# Mutating a minibinder against a bacterial 4Fe-4S binding protein

The target was a bacterial 4Fe-4S binding protein. Its binding site centered on a hydrophobic helical patch, bordered by cysteine-bearing loops, several charged side chains and the C-terminal tail.

Target sequence: MPIKTLDEELCNGCKICVDVCPEDVLRMRDEDRKAQIRYPQDCVACLLCEYFCPVKAIEVTVDKARPVPPAYAGLL

Starting binder, an 84-residue helical miniprotein: SEAEKMFARLDDDQFRNVMQVVIRLIRKFAKQGEKDAFSMFIITKAAEMLTVGRDLMIENLPDDAAEMQDAIDEAEDLIDDYLN

Folding the sequences together gives this model.
Amino acid sequence: MPIKTLDEELCNGCKICVDVCPEDVLRMRDEDRKAQIRYPQDCVACLLCEYFCPVKAIEVTVDKARPVPPAYAGLL
Amino acid sequence: SEAEKMFARLDDDQFRNVMQVVIRLIRKFAKQGEKDAFSMFIITKAAEMLTVGRDLMIENLPDDAAEMQDAIDEAEDLIDDYLN
Repeated sequence: MPIKTLDEELCNGCKICVDVCPEDVLRMRDEDRKAQIRYPQDCVACLLCEYFCPVKAIEVTVDKARPVPPAYAGLL
Repeated sequence: SEAEKMFARLDDDQFRNVMQVVIRLIRKFAKQGEKDAFSMFIITKAAEMLTVGRDLMIENLPDDAAEMQDAIDEAEDLIDDYLN
């Protein structure tokens, strides 16, 4: 699973990672409004959630040899 | 930079996908024109990724850089308009 961890102590509830994830890997938990990894099997290692997290609460691991599905090919 | 380290972790297909997403985000938030802190953060991060990714794409994937040049140029213009 490319997405590894989300540090709930660091998370500030900004929802950026949910907004940028193309595969709905992340969801906001209603109880505390913190992001959680719900569907890690859908992660395509695009690194957007890690890069755009303002508190760097998310870690994604990507090997350079791994193929990425063309998830965004139809959007342009 | 942080963006350079992230791009170094990607294969070519992942790199192309990330650049397309970055351009899409710039179009979305710059066209809306909202200057709140969230939009500013997203645009600023996307601009950093676009600048770094463009230079790396020219160096390592020149055919892709040529194909996306118009979209990258448009996105850079949108960033400049938004931030100024």

All structures and binding effects described here were inferred by computation, not observed experimentally.

At the start, binder helix 1 lay against target L47 and Y51, with salt bridges to E50 and K56. Helix 2 reached across target V20, C46, L48 and the tail, while helix 3 covered target I16, Y51 and F52. Each mutant was made from the running best, initially the starting design, and compared with it.

## A46M + E48D

A46M + E48D was expected to leave affinity about the same. Methionine at binder position 46 packed against target F52, which alanine had only grazed, while the shorter aspartate gave up the hydrogen bond from E48 to target Y51. Binder F41 also left target I16. The gain and losses may have cancelled.

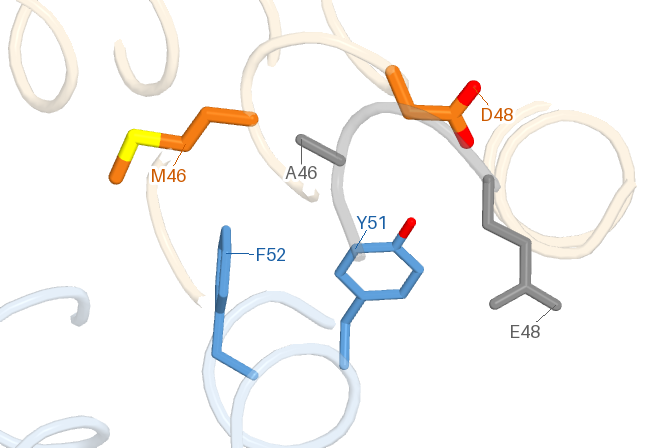
A46M + E48D beside target Y51 and F52, with old side chains gray, new ones orange and target residues blue. The close-ups each come from a single predicted structure, whose polar contacts are dashed; the text counts only contacts that most of the models share.

## D11L + K45Q

The calculation was indifferent to D11L + K45Q. Binder loop position 11 stayed peripheral, and Q45 kept the lysine's contact with target F52 but not Y51. The pose shifted, gaining packing against target C46 and D19 while binder E2 lost its salt bridge and F41 lost target I16 and P54.

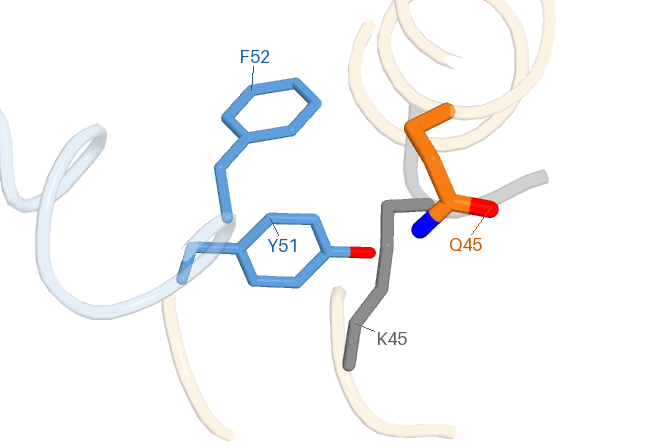
K45Q with target Y51 and F52.

## M6F + K45V

M6F + K45V made no appreciable difference to predicted affinity. Both hydrophobic replacements kept their predecessors' target partners: L47 and Y51 for F6, Y51 and F52 for V45. Binder Q14 gained hydrogen bonds to the backbone of target V44 and A45, perhaps offsetting contacts lost by E2, A3 and R9 on helix 1.

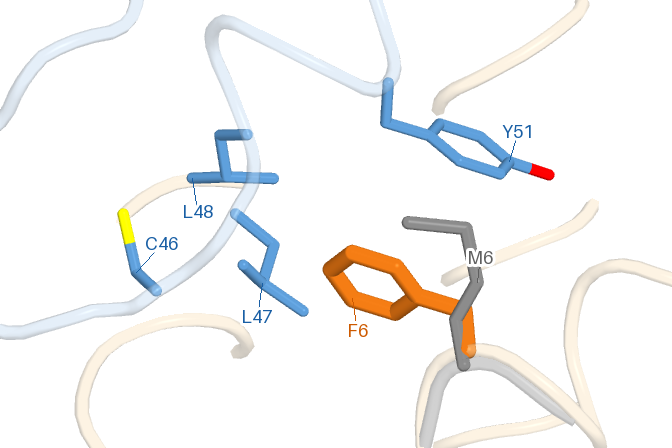
M6F among target C46, L47, L48 and Y51.

## E2D + R9K

E2D + R9K, both on helix 1, was neither favored nor disfavored. Although the charges were preserved, the salt bridges to target K56 and E50 disappeared, as did the arginine's hydrogen bond to the target V60 backbone. K9 lay against target L47 and V62. Those polar links apparently added little, as often happens where water competes.

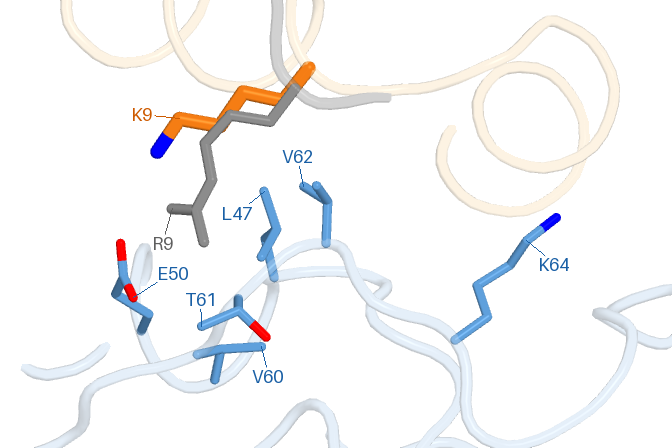
R9K near target L47, E50, V60 and V62.

## A3F + Q14E

A3F + Q14E was expected to reduce affinity. Binder A3 had sat against target Y51, and Q14 had skimmed the target loops around V44 and V62. The mutant could not be placed reliably, so crowding by the ring or an unwelcome negative charge remained guesses.

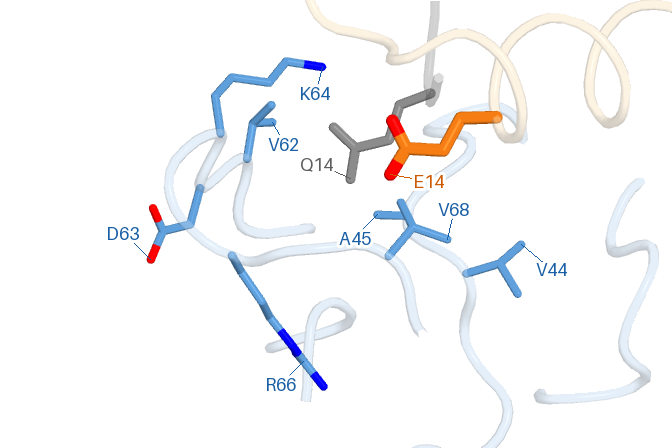
Q14E with target V44, A45, V62, D63 and V68.

## Q14K + I42A

With Q14K + I42A, predicted affinity held steady. K14, on helix 2, packed against target V44 and A45 and hydrogen-bonded to the V44 backbone, while binder K28 paired with target D19. On helix 3, trimming I42 removed its contact with target F52, and neighboring F41 lost both I16 and F52, plausibly balancing those gains.

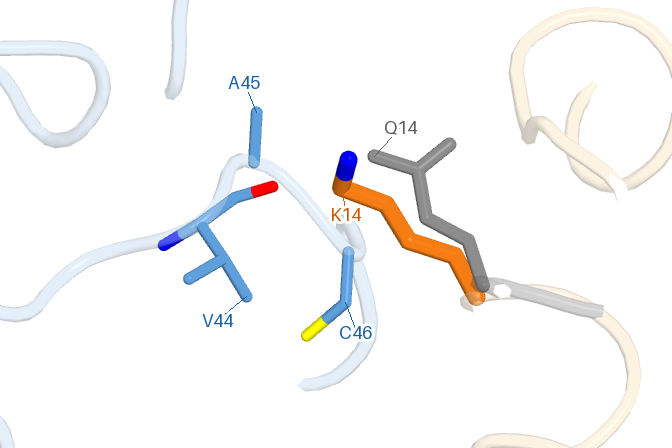
Q14K beside target V44, A45 and C46.

## M6Q + L25V

M6Q + L25V came out level with the running best. Glutamine, similar to methionine in length, still lay across target L47 and Y51. The shorter V25 retained target V20 but no longer reached F52, which also lost binder F41 and I42. The contacts did not explain why this thinner packing was tolerated.

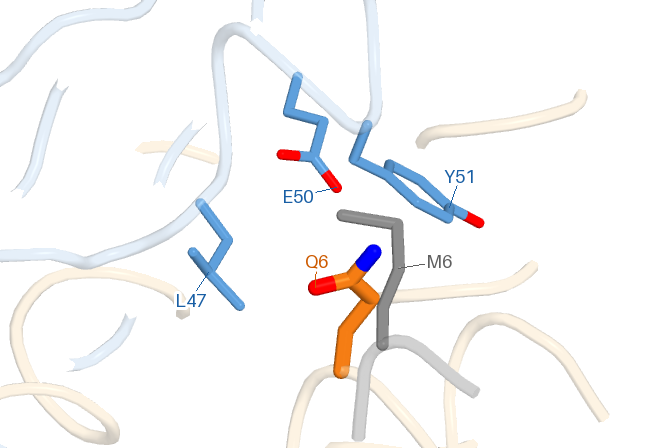
M6Q with target L47, E50 and Y51.

## E2N + L25G

The calculation disfavored E2N + L25G and gave no dependable pose. Binder E2 had paired with target K56, but losing that bridge had been tolerated before. Glycine seemed the likelier cause: it removed the side chain that had covered target V20 and F52, and it tends to destabilize helices.

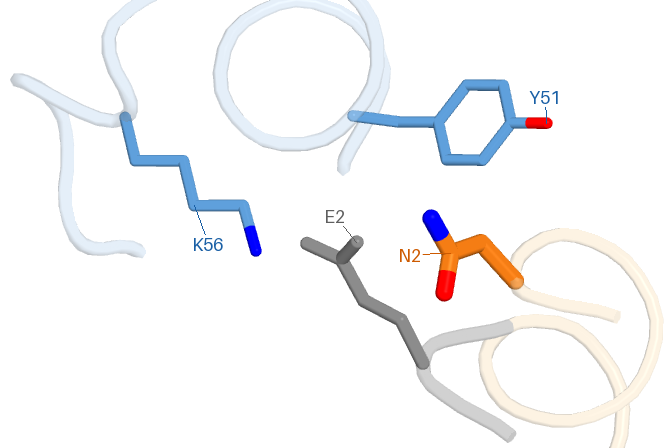
E2N near target Y51 and K56.

## L10K + K45S

Reduced affinity was expected for L10K + K45S, whose placement was uncertain. Binder L10 had rested on target L47, and K45 on the rings of target Y51 and F52. Adding a charge at the first site or removing most of the aliphatic chain at the second could have spoiled hydrophobic packing.

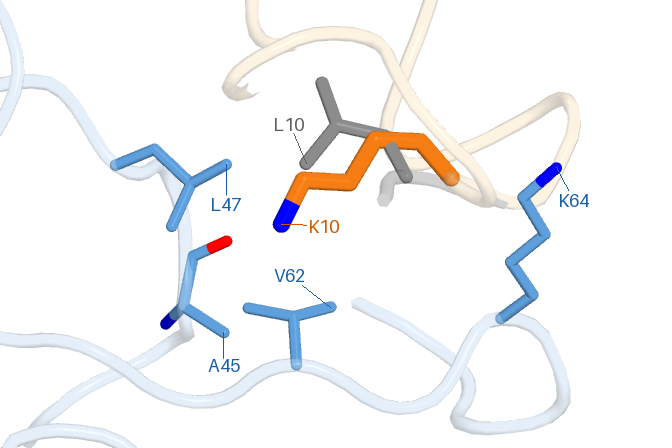
L10K with target A45, L47, V62 and K64.

## R9Y + A46W

R9Y + A46W was disfavored by the calculation. Tyrosine could not reproduce the salt bridge from binder R9 to target E50, and tryptophan may have been too bulky beside target F52, where flexible methionine had fitted. Without a trustworthy model of the complex, the cause stayed open.

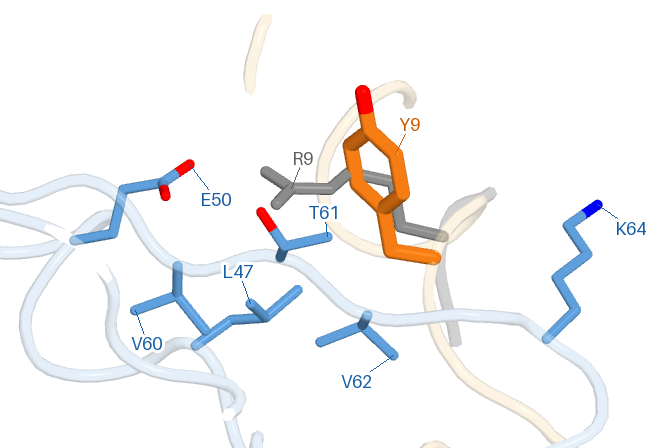
R9Y near target L47, E50, V60 and V62.

## Q14I + K45L

Q14I + K45L was expected to reduce affinity, so the starting design remained the running best. No convincing pose emerged. Isoleucine removed a hydrogen-bonding side chain near target V44 and A45, while leucine replaced the lysine over target Y51 and F52. Since valine had been tolerated at binder position 45, suspicion fell tentatively on position 14.

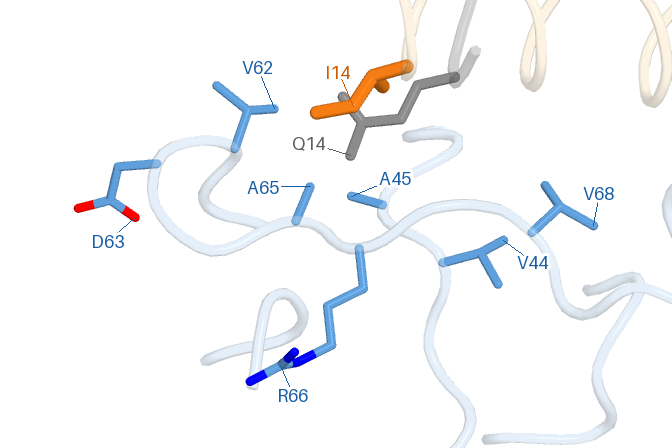
Q14I with target V44, A45, V62 and V68.

## Q20L + F41Y

Q20L + F41Y was expected to enhance affinity and became the running best. On helix 3, Y41 kept the ring's packing against target I16, F52 and P54 and added a hydrogen bond to the F52 backbone. On helix 2, L20 offered target L76 a more hydrophobic partner than glutamine. Binder E67 and M68 also closed on L76, and binder F38 met target D19. Either mutation, or both, could have supplied the benefit.

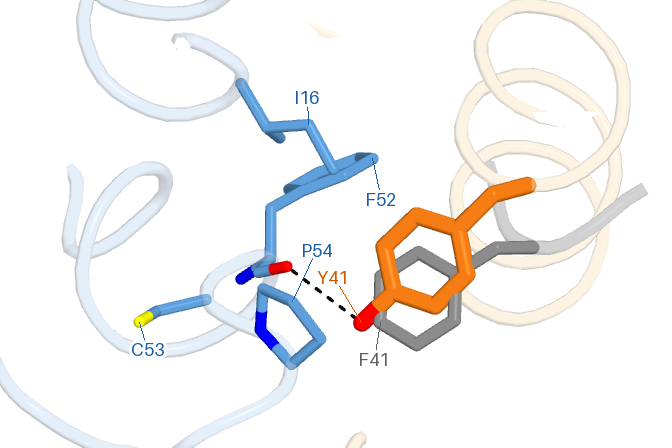
F41Y among target I16, F52, C53 and P54.

## M6F + E67M

On this new background, M6F + E67M was disfavored. F6 still contacted target L47 and Y51, but Y51 lost its packing with binder A3 and its hydrogen bond with E48. On helix 4, M67 only brushed target L76, where glutamate had packed. M6F had been neutral alongside K45V, so any cost of the ring probably depended on context.

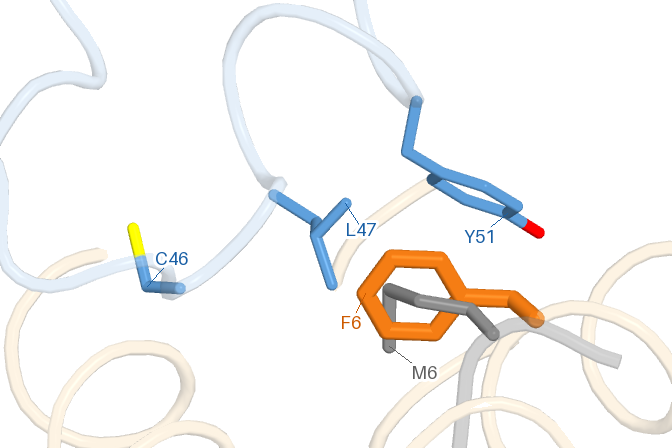
M6F beside target C46, L47 and Y51.

## M6W + K45Q

A large reduction in affinity was expected for M6W + K45Q. W6 retained target L47 and Y51, yet binder R9 stopped packing against L47, and both E2 and Q45 came off Y51. Because K45Q had appeared in a neutral mutant, the bulky indole may have displaced its helix 1 neighbors, although the combination could also have mattered.

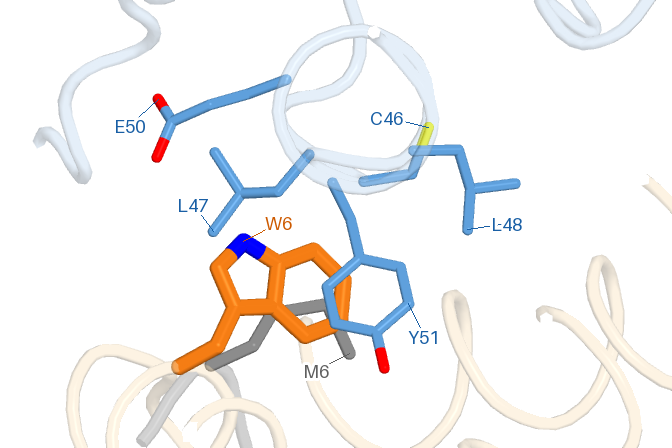
M6W among target C46, L47, L48, E50 and Y51.

## D11S + V21I

The calculation favored D11S + V21I, and both mutations were carried forward. Binder D11 had lacked a stable partner, whereas S11 packed against target K64. Nearby, the binder A8 backbone hydrogen-bonded to K64, and binder Q14 engaged K64 and the target D63 backbone. A small neutral residue may have let the loops approach. I21 kept valine's target partners P22, L48 and Y72, perhaps filling that hydrophobic pocket better, although binder M49 lost L48.

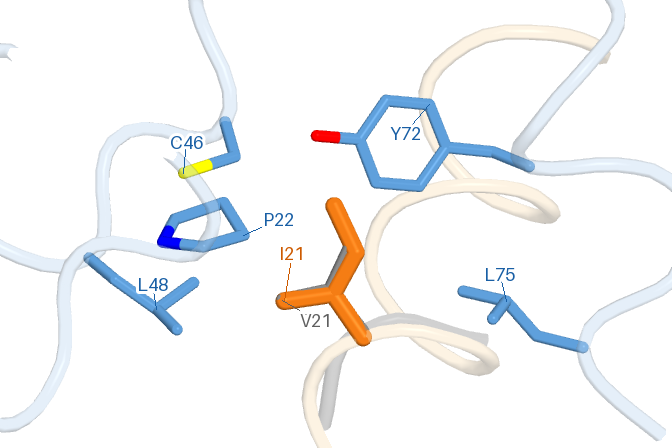
V21I with target P22, C46, L48, Y72 and L75.

## L10Q + K28R

L10Q + K28R was expected to reduce affinity and was not retained. Binder L10 had spanned target L47 and V62, but glutamine held only L47, and binder Q14 slipped off target K64. R28 hydrogen-bonded to the backbone of target D19, which lysine had scarcely reached. Together with the L10K mutant, this suggested a preference for a hydrophobic residue at position 10.

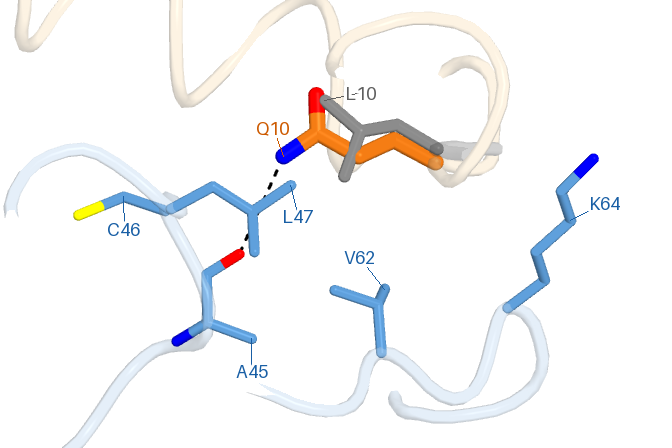
L10Q near target A45, L47, V62 and K64.

## L20I + F38K

Enhanced affinity was expected for L20I + F38K, which became the running best. I20 packed against target Y72 instead of leucine's partners L75 and L76. On helix 3, F38 had most recently touched target C14 and I16; lysine kept I16 and formed a salt bridge with D19, seemingly suiting a spot where hydrophobic surface met an acid. Binder Q14 also gained target V68. The two mutations' contributions could not be separated.

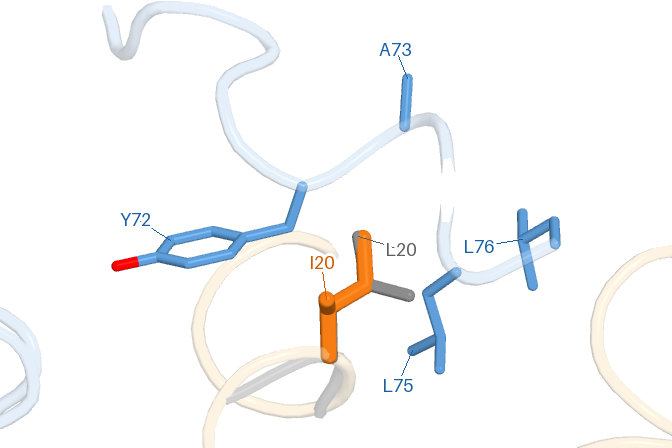
L20I beside target Y72, A73, L75 and L76.

## The final design

The best design overall carried D11S + Q20I + V21I + F38K + F41Y. It was strongly favored over the start, and its interface was predicted with confidence.

Final sequence: SEAEKMFARLSDDQFRNVMIIVIRLIRKFAKQGEKDAKSMYIITKAAEMLTVGRDLMIENLPDDAAEMQDAIDEAEDLIDDYLN

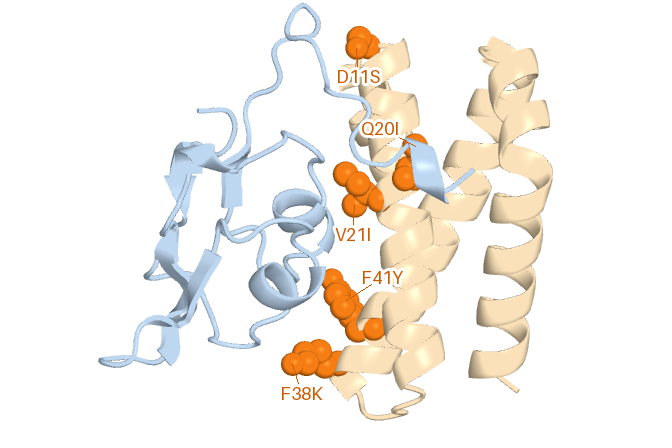
The whole final complex, with the target pale blue, the binder pale orange and side chains differing from the start as orange spheres.

## What this target wanted from a binder

The predictions favored hydrophobic coverage of target L47, L48, Y51 and F52, supplied by binder M6, L10, I21, L25, I42, M49 and the aliphatic stem of K45. They also favored aliphatic residues against the target's tail, with binder I20 and I21 on Y72 and M68 on L76.

Around that core, the preferred designs combined packing with polar contacts: tyrosine at binder position 41 for the target F52 backbone, lysine at 38 for target I16 and D19, and serine at 11 with glutamine at 14 for the target loop around K64. The salt bridges from binder positions 2 and 9 appeared more negotiable.

The calculations argued against polar residues at binder position 10, glycine at 25, glutamate or isoleucine at 14, tryptophan at 6, and aromatic rings at 3, 9 or 46. Because every mutant carried two mutations, these preferences were inferences from pairs, and none was established for a position alone.